Side-chain replacements in a minibinder against cfp10A

The target is the 9.5 kDa culture filtrate antigen cfp10A from Micrococcaceae. Its sequence is: MDMITVEVPSVLSSALEGQRSLQVPLPAEGTVRALLEVLGAQYPVFARRVRDERGEIRRYVNIFVGPENIRDLSGLDSQLYPGRTVLIMQSVAGG

The starting binder is a helical protein of 63 residues: MSERARVYYRFRKKGLLKALEEGKVDLELLEAQYKDFLEKFRGQDAEAEIEEVKRLVEKLKNQ

Computed backbone of the complex, before any changes:
């Protein structure tokens, strides 16, 4: 089973039962959107902290697949590959 | 320093510099992120990076 590692800062871990690092099965669609939907189904508070009511990533939230910010890729449609680490982090400033 | 640590460092530095430019910051968030940064870089042989980030954080606290 192919897995994705998701890492979050302490301020987000409270919405993930205190976990700073999670292993999530690679979604069939293989997108960041699908990954966030899997996480959001189990952790609704986390989902609301990462995306707004329109489904867009909140301005101060940044998501990295390996070294790349998905805002420099295809956003929520960015592809995930097995064994990648996804970092979901907040900025202190917009960005 | 590992690839993940470098991504983390670059992102945190960028955010701190942007906060200094904008002149506003959430101090509770700043402190939490700084503590996470120090924990992340414990044992990473990144003294220069840690000192740089510390200086930026102190500058923000003094705005």

The site on the target combines a hydrophobic strand surface (F64, L87, M89) bordered by P67, a mostly polar region (E7, S10, V11, R20), and the tail from Q90 to G95. Nothing was tested at the bench, so all structures and effects on binding are computed predictions. Each mutant of the binder is built on and compared with the template, the best design so far.

In V7I+G15E+L30A, the original V7 rests on target F64, P67 and L87, G15 grazes target V92 and A93, and L30 lies against V92. The mutant is superior by the score and becomes the template. I7 and A30 keep the same partners, while E15 meets target S91 and hydrogen-bonds to the backbone of V92 and A93. Binder A19 and K24 also reach target A93 and G94, though binder E3 loosens from P67 and binder F11 leaves S91. A better-held tail may explain the gain, but no replacement is isolated.

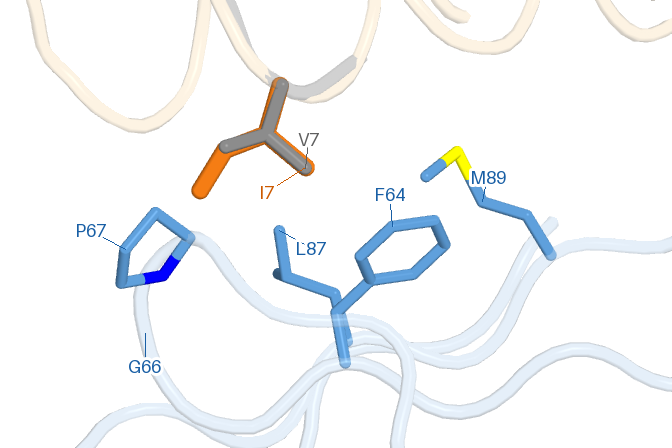
V7I beside target F64, P67 and L87, with the old side chain gray, the new one orange and target residues blue. Only one of the repeated predictions is pictured each time, with dashes for its possible hydrogen bonds; some don't hold up in repeat predictions, and the text doesn't count them.

L29D replaces a helix 2 leucine that sits against target V11 and V92. By the score it is far inferior. No reliable binding arrangement emerges, probably because a carboxylate is costly to bury between valines.

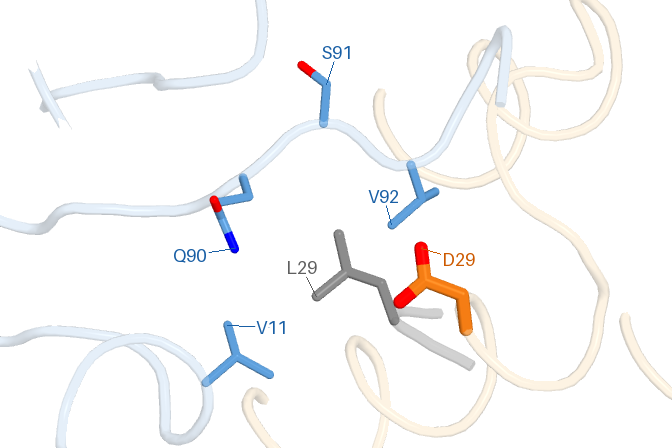
L29D laid onto the template's pose, near target V11 and V92.

I7T+A32S changes the helix 1 isoleucine on target F64, P67 and L87, and a helix 2 alanine that brushes target S10 and V11. The pair is far inferior and cannot be placed with confidence. Lost hydrophobic surface may matter in this template, though the two effects cannot be separated.

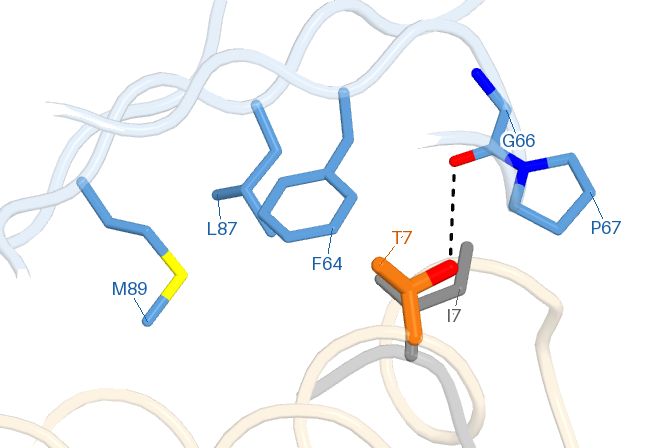
I7T with target F64, P67 and L87.

Y8F removes the hydroxyl from a helix 1 tyrosine lying on target L87 and M89. The score rates it far inferior. Its placement is uncertain, and those contacts do not explain the loss, since the ring remains.

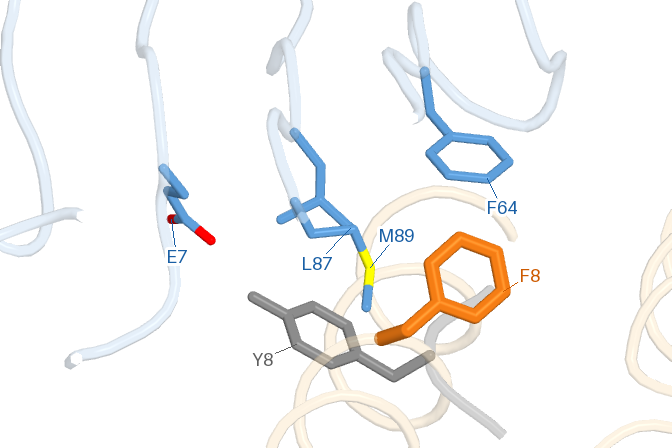
Y8F with target E7, L87 and M89.

I7T+A32S+K35R again alters I7 on the hydrophobic patch and A32 near target S10, adding a helix 2 lysine with no lasting target contact. This mutant is also far inferior. It finds no dependable pose, so exchanging one positive side chain for another does not rescue the pair.

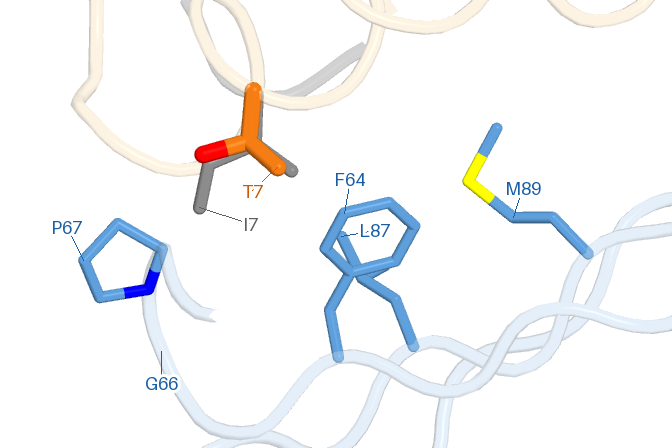
I7T near target F64, L87 and M89.

I7T+A32S+E47D joins the same two replacements to one in helix 3, where E47 has no steady partner on the target. The result is far inferior by the score. T7 touches only target F64, and neither S32 nor D47 holds a contact, suggesting a poorly seated binder.

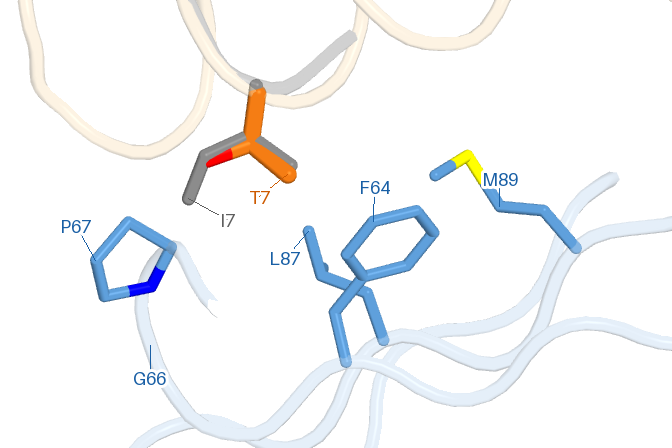
I7T alongside target F64, G66, P67 and L87.

A32S+D45G changes the alanine skimming target S10 and V11, and a loop aspartate without steady target contact. It proves far superior, and both replacements are carried forward. S32 now hydrogen-bonds to target S10, while G45 makes no lasting contact. The new bond may help, and glycine may ease the turn between helices, but neither can be credited alone.

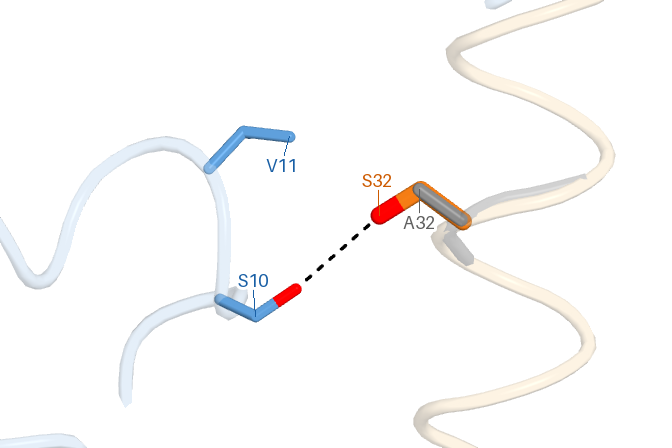
A32S with target S10 and V11.

E15Y+V25I replaces the glutamate bonded to the target's tail backbone and a loop valine against target V92. The score places it far below the template. Its pose is unresolved, plausibly because a bulky tyrosine cannot reproduce the carboxylate's hydrogen bonds, although I25 may contribute.

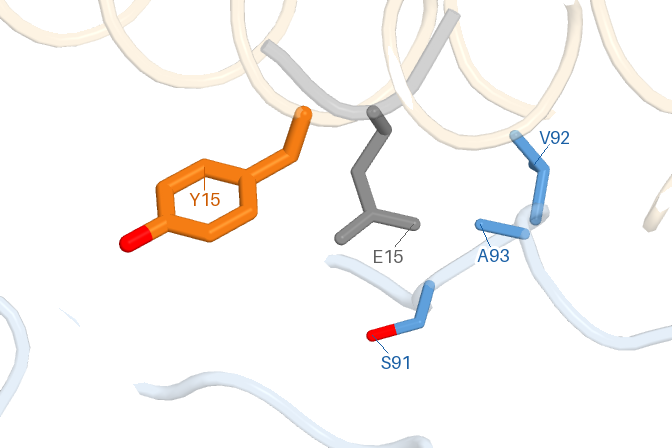
E15Y laid onto the template's pose, beside target S91, V92 and A93.

E15A alone shortens that helix 1 glutamate, which touches target S91, V92 and A93. It is far inferior, with no trustworthy placement. A methyl group cannot accept hydrogen bonds, so the result supports E15 as an anchor for the tail.

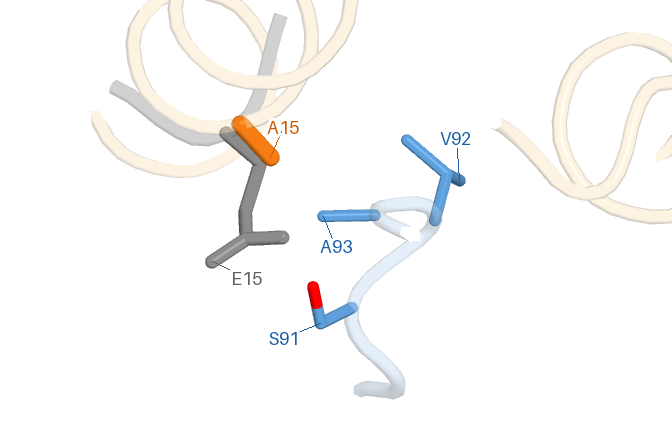
E15A with target S91, V92 and A93.

In E3T+K24N+L29Q, the old E3 lightly touches target P67, K24 pairs backbone to backbone with target G94, and L29 covers target V11 and V92. The combination is far inferior by the score and has no settled pose. Given L29D, polarity at position 29 is the likeliest cause, though it is not isolated here.

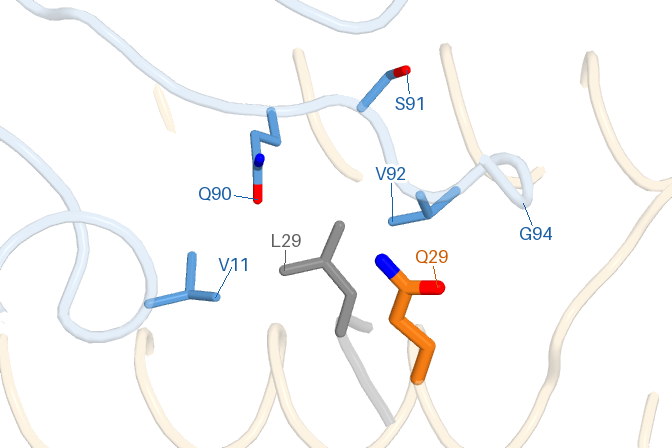
L29Q among target V11, Q90 and V92.

Q33M replaces a helix 2 glutamine that hydrogen-bonds to the backbone of target Q90. The mutant comes out far inferior. Methionine contacts target P9, V11 and V92 but cannot make that bond. Among other shifts, binder R12 takes up the Q90 backbone and binder E15 loses its bond to target A93. Added hydrophobic contact apparently cannot substitute for a well-placed amide.

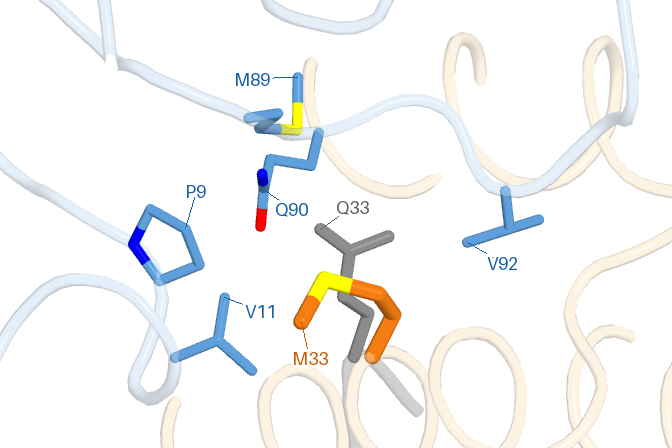
Q33M with target P9, V11, Q90 and V92.

R4E+I7V+V25L alters an arginine salt-bridged to target E7, the isoleucine on the hydrophobic patch, and the valine on target V92. By the score, this is far inferior. V7 and L25 keep their partners, but E4 puts a negative charge beside E7, and hydrogen bonds from binder Y8 to target E7 and binder K24 to target G94 disappear. Repulsion is a likely contributor.

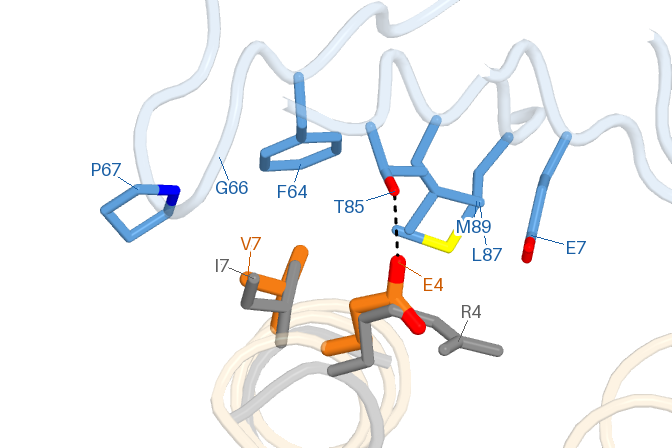
I7V and R4E with target E7, F64, P67 and L87.

I7L+K24H changes the residue on target F64, P67 and L87 and the loop lysine against target G94. It is inferior to the template. H24 preserves the G94 contacts, whereas L7 loses P67 and binder Y8 leaves target M89. Leucine's different branching may disturb how helix 1 sits.

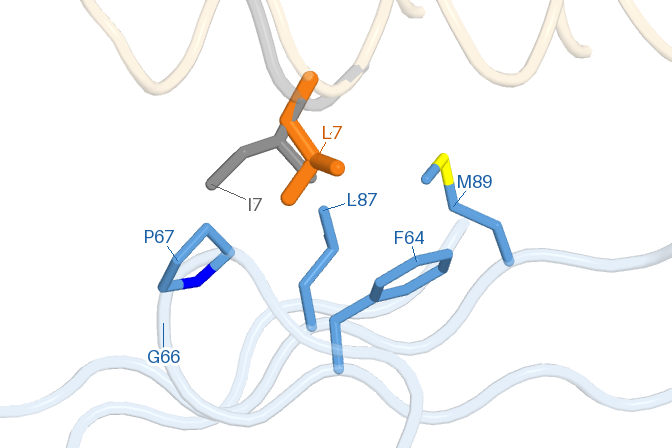
I7L with target F64, P67, L87 and M89.

E3R+E15K reverses two charges, one at the edge of target P67 and one bonded to the tail backbone. The mutant scores as far inferior, and its position is uncertain. Lysine cannot accept hydrogen bonds from backbone amides, which fits the other losses at position 15.

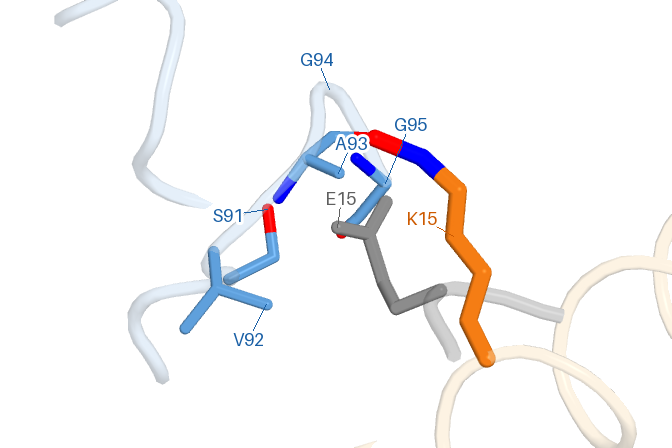
E15K beside target S91 through G95.

R12L replaces a helix 1 arginine that only skims target M89 in the template. It is superior by the score and is kept. L12 settles against M89 and binder D36 gains contact with target S10, although binder Y8 loses its bond to target E7. A nonpolar neighbour probably suits the methionine better.

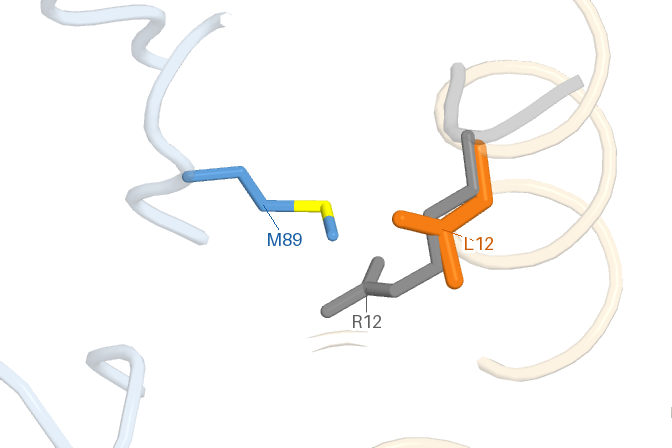
R12L with target M89.

R4K+I7T changes the arginine on target E7 and T85 and the isoleucine on target F64, P67 and L87. The score finds it superior, making it the new template. K4 retains both contacts and the salt bridge, while T7 keeps F64 and L87 but gives up P67. Threonine is therefore acceptable here, perhaps because K4, L12 or G45 alters the seating, though the contacts do not settle why.

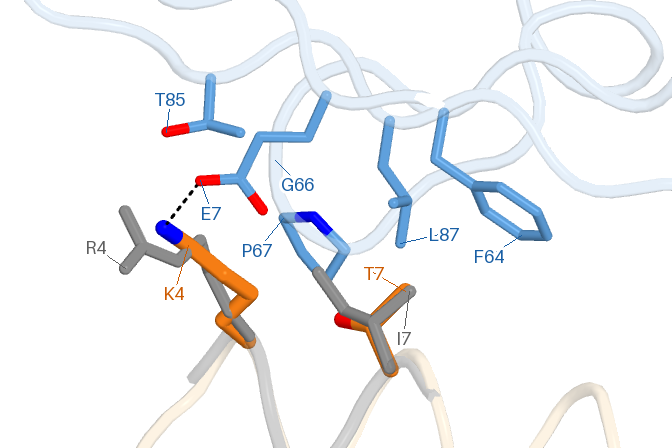
I7T and R4K with target E7, F64, T85 and L87.

K18I+V25L replaces a helix 1 lysine against target A93 and the loop valine against target V92. This mutant is inferior by the score. Both contacts persist and binder E15 adds one with V92, so the contacts leave the decline unexplained.

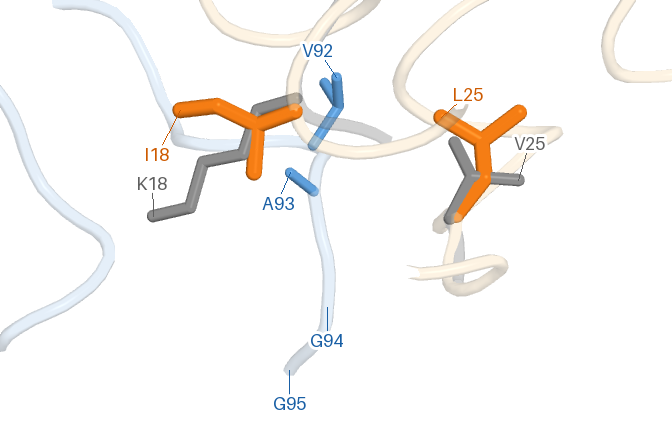
V25L and K18I with target V92 and A93.

The best design is R4K+V7T+R12L+G15E+L30A+A32S+D45G, far superior to the start by the score and with a confidently predicted interface: MSEKARTYYRFLKKELLKALEEGKVDLELAESQYKDFLEKFRGQGAEAEIEEVKRLVEKLKNQ

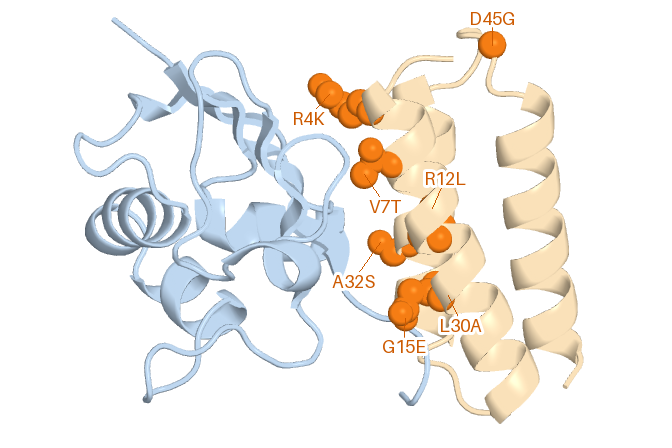
The final complex, with the target pale blue, the binder pale orange and side chains that differ from the start as orange spheres.

The predictions favor a binder that holds the target's tail by its backbone, through glutamate at position 15, glutamine at 33, and main-chain bonds from loop positions 24 and 26. They favor nonpolar cover nearby, with binder Y8, F11 and L12 over target F64, L87 and M89, and binder L29 against target V11 and V92. Position 7 takes isoleucine or, depending on the surrounding sequence, threonine. In the polar region, the preferred design sets positive residues at 4 and 40 against target E7, serine at 32 against target S10, and aspartate at 36 against target S10 and R20. The predictions disfavor polarity at 29 and replacement of E15, Q33 or Y8. Less certainly, since they appear only in combinations, they also disfavor a negative charge at 4 and larger side chains at 25.